# Nanobody swaps against 4a-hydroxytetrahydrobiopterin dehydratase

The target was 4a-hydroxytetrahydrobiopterin dehydratase from an unclassified Nodosilinea.

Target sequence: MVMAVEPVLPPEWFYGDDGLVTVCQFDDFAATVEFVGQLVEPADRLGHHPDLAIAYNRLTIRLTTHDVGGVTDLDVALAKEISALQDGRCQSPAEP

Starting nanobody, numbered sequentially along the chain: QVKLQESGGGLVQPGGSLRLSCASSVPISSFLSMGWYRQAPGKQRELVAGILRRGGTYYADSVKGRFTISRDDAKNTVFLQMNSLTTEDTAVYYCNALLVEGRTLYEYWGQGTQVTVSS

Nothing was measured: all structures and effects on binding were computed predictions.

## Serine 33 to arginine, threonine 104 to arginine

These swaps were expected to help, and the variant became the current lead. In CDR1, Ser33 had grazed target Val71, whereas Arg33 formed a salt bridge with target Asp73. Binder Tyr37 and Tyr58 gained hydrogen bonds to the same carboxylate. In CDR3, Arg104 kept threonine's contact with target Pro7, added Pro11 and hydrogen-bonded to the Leu9 backbone. Arginine's reach and charge plausibly suited both sites, though neither swap was isolated.

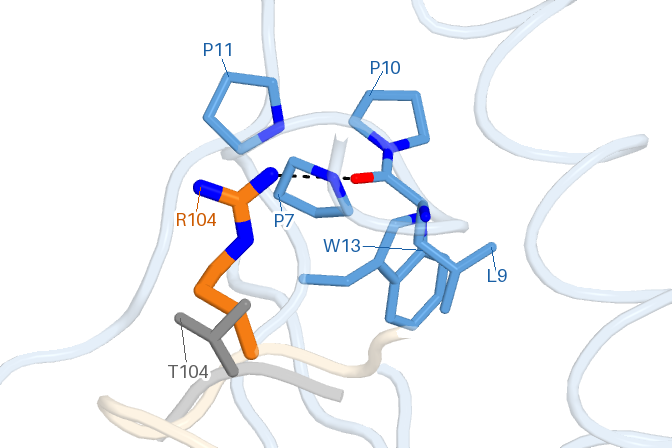
Threonine 104 to arginine near target Pro7, Leu9 and Pro11, with the old side chain gray, the new one orange and target residues blue. Each close-up shows one of several predicted models, with close polar atoms joined by dashes; the text follows the consensus of the predictions, so the two can differ.

## Tyrosine 58 to valine, arginine 103 to isoleucine, tyrosine 108 to leucine

This variant was expected to hurt binding badly. In CDR2, Val58 lost tyrosine's packing against target Val68, Thr72 and Asp73, along with its hydrogen bond. In CDR3, Ile103 kept target Phe14 and the backbone bond to Tyr15 but lost Glu95. Leu108's new contact with target Val5 apparently could not compensate.

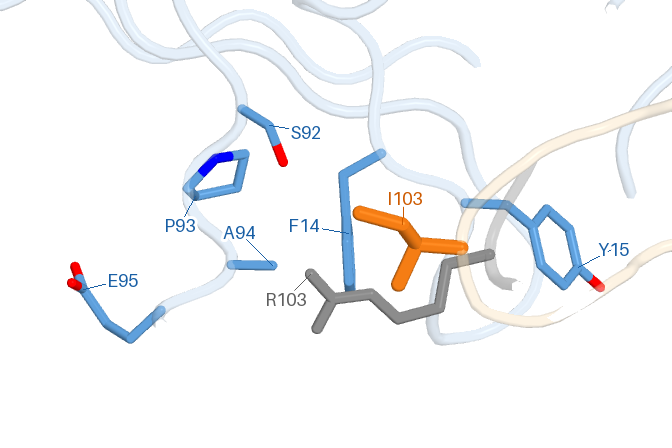
Arginine 103 to isoleucine near target Phe14, Tyr15 and Glu95.

## Glycine 56 to valine, arginine 104 to leucine, tyrosine 108 to phenylalanine

These swaps were expected to hurt. Val56 and Phe108 gained packing against target Val68 and Val5, respectively, but Leu104 retained only target Pro7. Binder Arg33 and Tyr37 also lost their bonds to target Asp73, suggesting that the added hydrophobic contact was a poor trade.

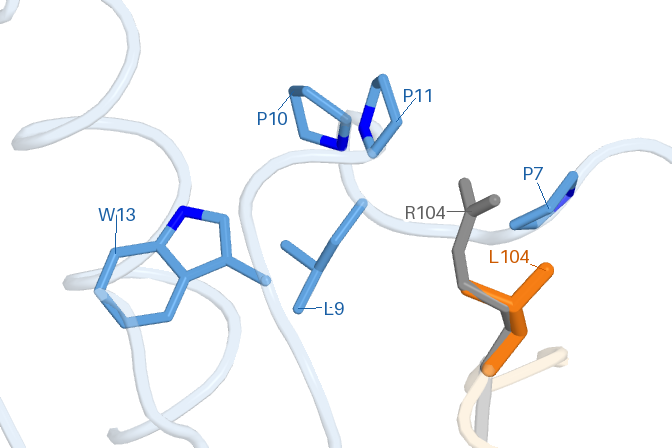
Arginine 104 to leucine near target Pro7, Leu9 and Pro11.

## Leucine 52 to aspartate, arginine 54 to aspartate, leucine 105 to valine

A large predicted loss followed, with no reliable placement of the binder. Leu52 had rested on target Val68 and Gly70, Arg54 had brushed Asp18 and Gly69, and Leu105 had packed against Val8, Tyr15 and Leu20. Negative charge may have suited neither the nonpolar patch nor the neighborhood of target Asp18.

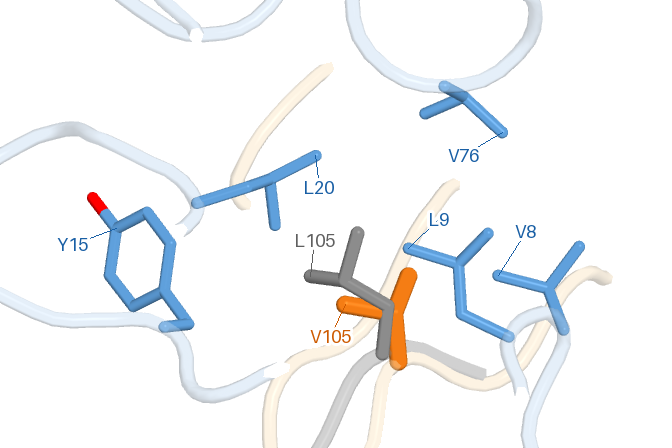
Leucine 105 to valine, overlaid on the earlier pose, near target Val8, Tyr15 and Leu20.

## Leucine 32 to phenylalanine, leucine 105 to valine

The pair was expected to hurt severely, and its binding geometry was uncertain. Both binder leucines had touched target Tyr15, but those contacts alone did not explain the result.

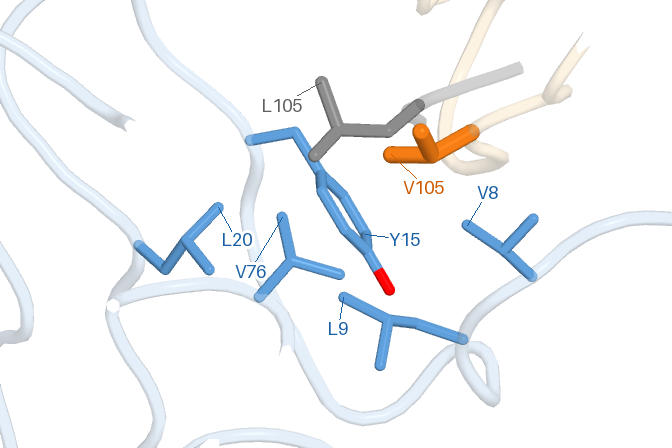
Leucine 105 to valine near target Val8, Tyr15 and Leu20.

## Arginine 33 to leucine, tyrosine 58 to phenylalanine, arginine 104 to serine

Together these were expected to hurt greatly, and the binder adopted a different pose. Leu33 grazed target Arg58 and Thr60, Phe58 lay against target Val23 and Pro93, and Ser104 had no lasting partner. Removing a charge and a hydroxyl that had held target Asp73 may have released the original arrangement.

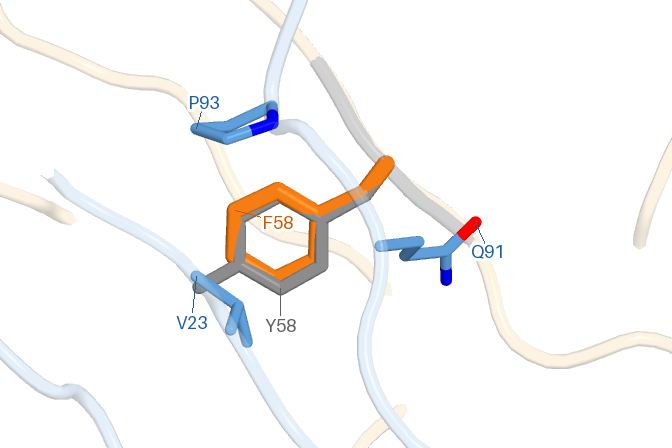
Tyrosine 58 to phenylalanine near target Val23 and Pro93, with the old binder overlaid on the new pose.

## Leucine 32 to phenylalanine, tyrosine 58 to phenylalanine, leucine 105 to valine

Predicted binding fell far below the current lead's, without a dependable pose. Phe58 lacked the hydroxyl that had bonded to target Asp73, but the other swaps had already fared badly together, so its own cost was unclear.

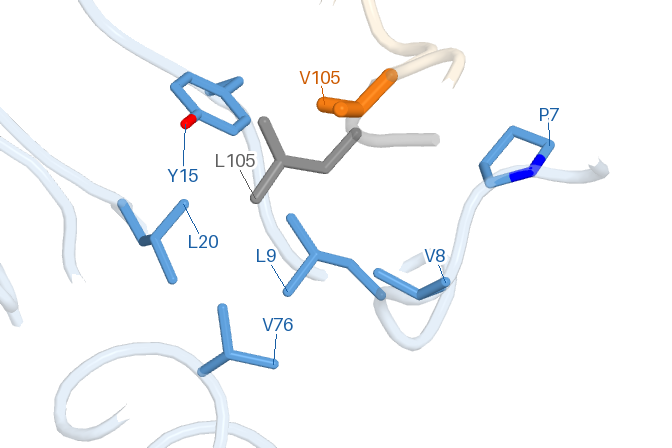
Leucine 105 to valine near target Val8, Leu9 and Tyr15.

## Arginine 33 to threonine, arginine 103 to glycine, leucine 105 to valine

This combination was expected to hurt. Thr33 exchanged the salt bridge to target Asp73 for a hydrogen bond to the Val71 backbone. Gly103 and Val105 preserved their backbone bonds to target Tyr15 and Val8, but the former lost packing on Phe14 and Glu95, and the latter on Tyr15 and Leu20. Backbone pairing apparently could not replace the combined side-chain losses.

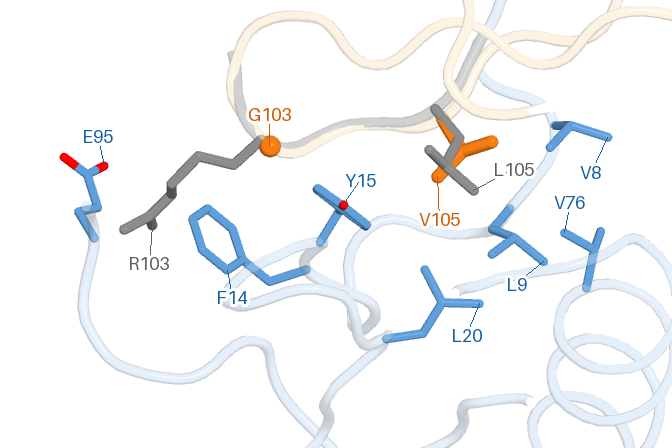
Leucine 105 to valine and arginine 103 to glycine near target Val8, Phe14 and Glu95.

## Arginine 103 to tyrosine, arginine 104 to lysine, leucine 105 to phenylalanine

These CDR3 swaps were expected to hurt heavily, and no trustworthy complex emerged. The original stretch had bonded to the backbone of target Val8, Leu9 and Tyr15. The new rings may have been hard to accommodate so close to it.

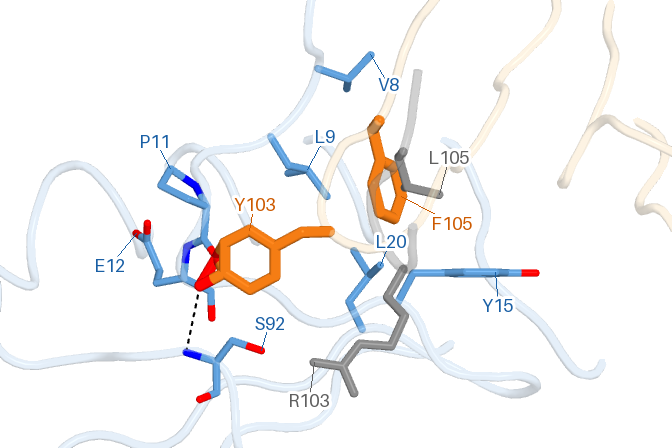
Leucine 105 to phenylalanine and arginine 103 to tyrosine near target Val8, Tyr15 and Leu20.

## Valine 100 to isoleucine, arginine 103 to leucine, leucine 105 to isoleucine

The predicted penalty was large. Ile100 still touched target Tyr15, and Ile105 reproduced leucine's contacts. Leu103 lost target Glu95, a natural partner for arginine, but that difference hardly explained so steep a drop.

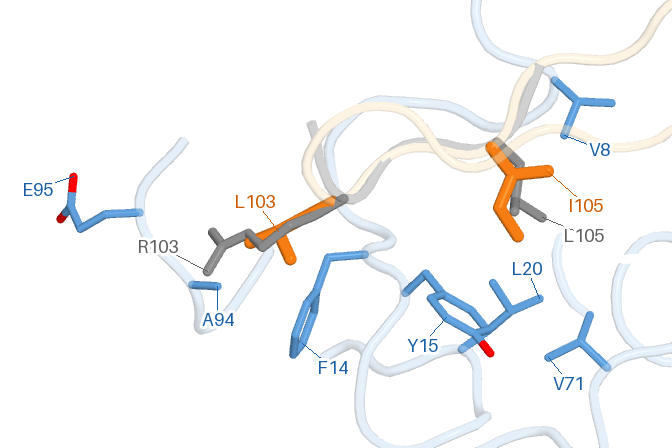
Leucine 105 to isoleucine and arginine 103 to leucine near target Val8, Tyr15 and Glu95.

## Glycine 56 to phenylalanine, valine 100 to tryptophan, leucine 105 to phenylalanine

This set was expected to hurt substantially and could not be placed with confidence. Binder Gly56 had skimmed target Val68, while Val100 and Leu105 both met target Tyr15. Bulky aromatics may have crowded these sites.

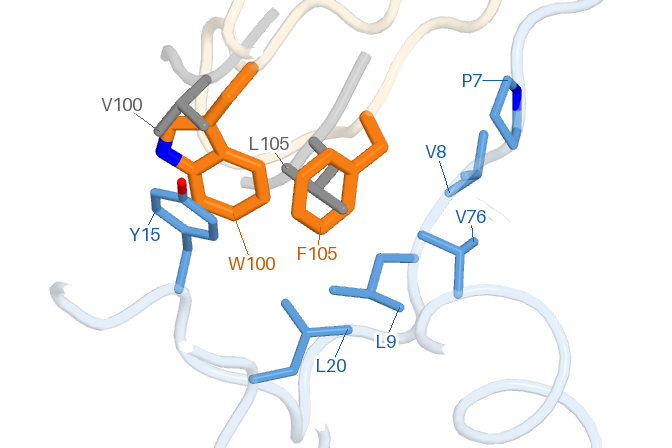
Leucine 105 to phenylalanine and valine 100 to tryptophan near target Val8, Tyr15 and Leu20.

## Threonine 57 to valine, arginine 103 to phenylalanine, arginine 104 to phenylalanine

A steep predicted decline came with an unresolved pose. Thr57 had only brushed target Val68, so the arginines were likelier causes. Phenylalanine offered neither a charge near target Glu95 nor a side-chain donor for the Leu9 backbone.

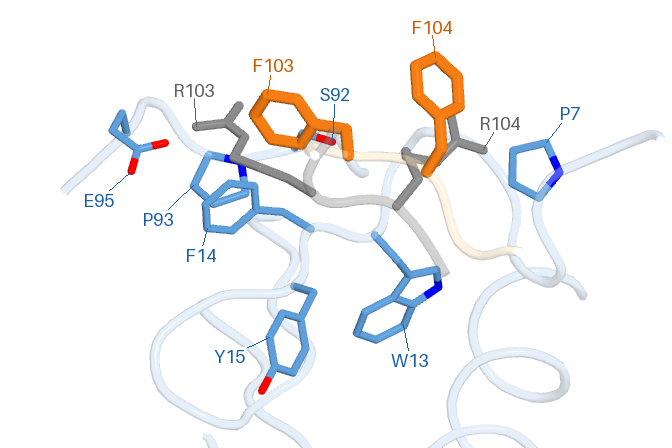
Arginines 103 and 104 to phenylalanine, overlaid on the earlier pose, near target Pro7, Phe14 and Glu95.

## Arginine 104 to lysine, glutamate 107 to glutamine, tyrosine 108 to lysine

These swaps were expected to make little difference, and the current lead stayed. Lys104 traded arginine's contacts for hydrogen bonds to the backbone of target Pro11 and Trp13. Gln107 added backbone pairing with target Glu6, and Lys108 bonded to the target's Ala4 backbone. Binder Leu105 lost target Tyr15 and Leu20, so gains and losses may have canceled.

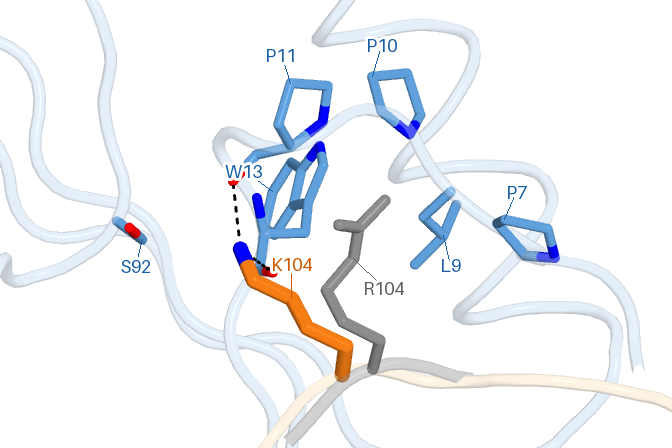
Arginine 104 to lysine near target Leu9, Pro11 and Trp13.

## Leucine 105 to arginine, tyrosine 106 to leucine

The pair was expected to hurt sharply, leaving no credible pose. Arg105 introduced charge where leucine had met the hydrophobic target residues Val8, Tyr15 and Leu20, probably a poor match. Leu106 removed the ring that had lain along target Glu6 and Pro7.

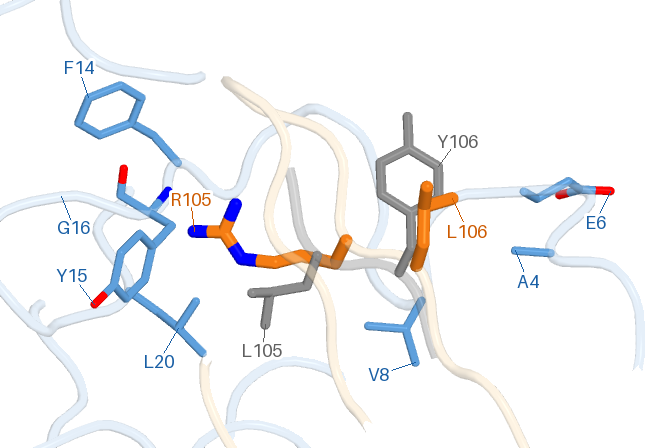
Leucine 105 to arginine and tyrosine 106 to leucine, overlaid on the earlier pose, near target Glu6, Val8 and Tyr15.

## Arginine 53 to leucine, arginine 54 to asparagine, leucine 105 to valine

This variant was expected to help, and it became the current lead. Where Arg54 had made only glancing contact, Asn54 hydrogen-bonded to the backbone of target Val68 and Gly69. A short amide plausibly fitted this loop better. Binder position 53 had no stable partner before or after. Val105 held target Val8 but lost Tyr15 and Leu20; despite its earlier showings, it was tolerable in this company.

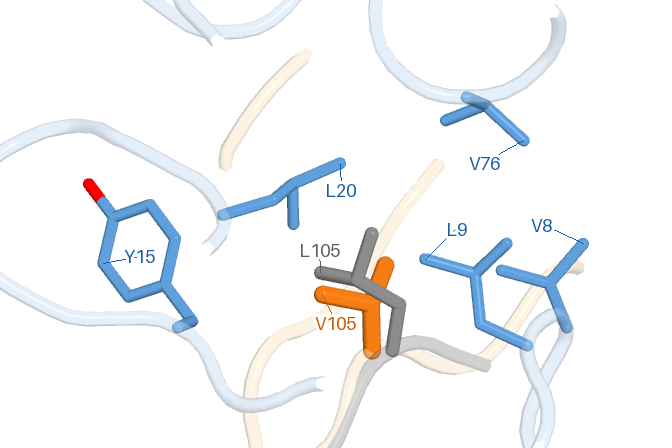
Leucine 105 to valine near target Val8, Tyr15 and Leu20.

## Valine 100 to methionine, arginine 104 to phenylalanine, valine 105 to methionine

Against the new lead, these swaps were expected to hurt considerably. Met100 kept target Tyr15 and Met105 reached it too, while Phe104 retained target Pro7 and Pro11. However, the bond from binder position 104 to the target's Leu9 backbone vanished, as did binder Arg103's backbone bond to Tyr15. Packing seemingly could not substitute for those bonds.

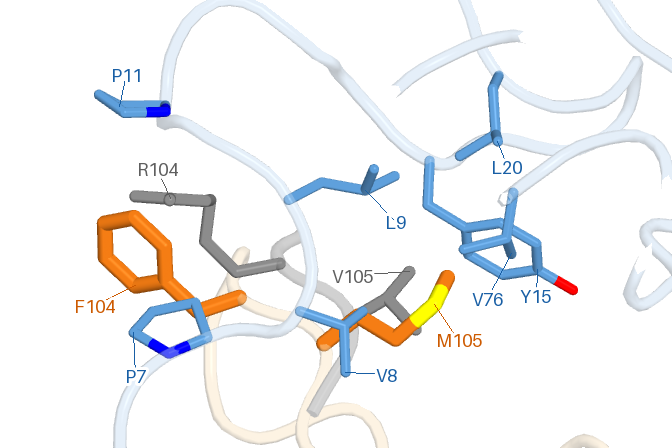
Valine 105 to methionine and arginine 104 to phenylalanine near target Leu9, Pro11 and Tyr15.

## Leucine 32 to phenylalanine, leucine 99 to arginine, glycine 102 to arginine

The combination was expected to help and took over as the current lead. Phe32 touched target Tyr15 and Val71, as leucine had, and binder Val105 gained Tyr15. Positions 99 and 102 of CDR3 made no persistent contact before or after. Added positive charge might have complemented this acidic target, but the contacts left the gain largely unexplained. Phe32 with Val105 had fared badly earlier, so its effect evidently depended on context.

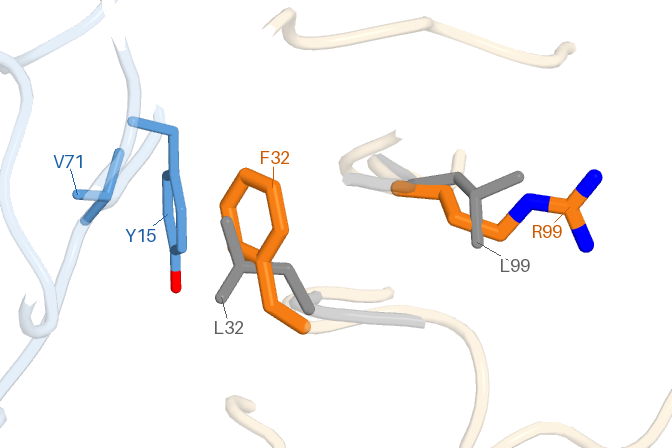
Leucine 32 to phenylalanine and leucine 99 to arginine, shown with target Tyr15 and Val71.

## What the target wanted

That variant was the best overall, with a confidently modelled interface and far better predicted binding than the start.

Final sequence: QVKLQESGGGLVQPGGSLRLSCASSVPISSFFRMGWYRQAPGKQRELVAGILLNGGTYYADSVKGRFTISRDDAKNTVFLQMNSLTTEDTAVYYCNALRVERRRVYEYWGQGTQVTVSS

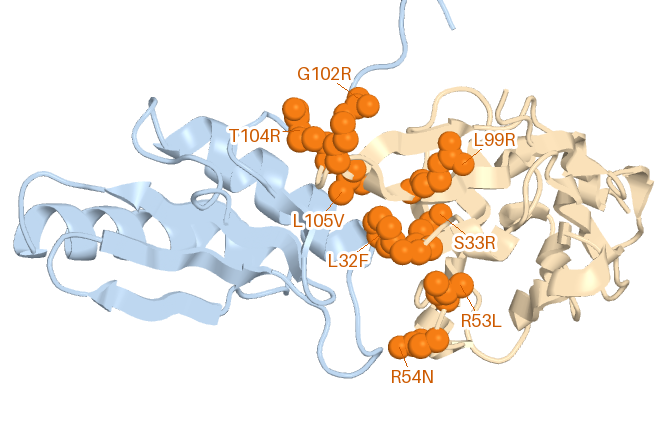
The whole final complex, with the target pale blue, the binder pale orange and side chains differing from the start as orange spheres.

The predictions favored surrounding target Asp73 with a positive charge and hydroxyls, supplied by binder Arg33, Tyr37 and Tyr58. At the target's Val68 to Gly70 loop, they favored hydrophobic Leu52 for packing and Asn54 for backbone hydrogen bonds.

In CDR3, they favored backbone pairing from binder positions 103 and 105 to target Tyr15 and Val8. Arg103 also packed against target Phe14 and formed a salt bridge with Glu95. Position 104 suited a long, positive hydrogen-bond donor, arginine or possibly lysine. Binder Val100, valine or leucine at 105, and leucine or phenylalanine at 32 provided hydrophobic contact with target Tyr15, while binder Tyr106 covered target Val5 to Pro7.

The predictions disfavored acidic residues at binder positions 52 and 54, larger side chains at 100, aromatic or charged ones at 105, nonpolar ones at 104, and replacing Arg33, Tyr58 or Arg103. Because swaps always came in groups, each preference remained an inference.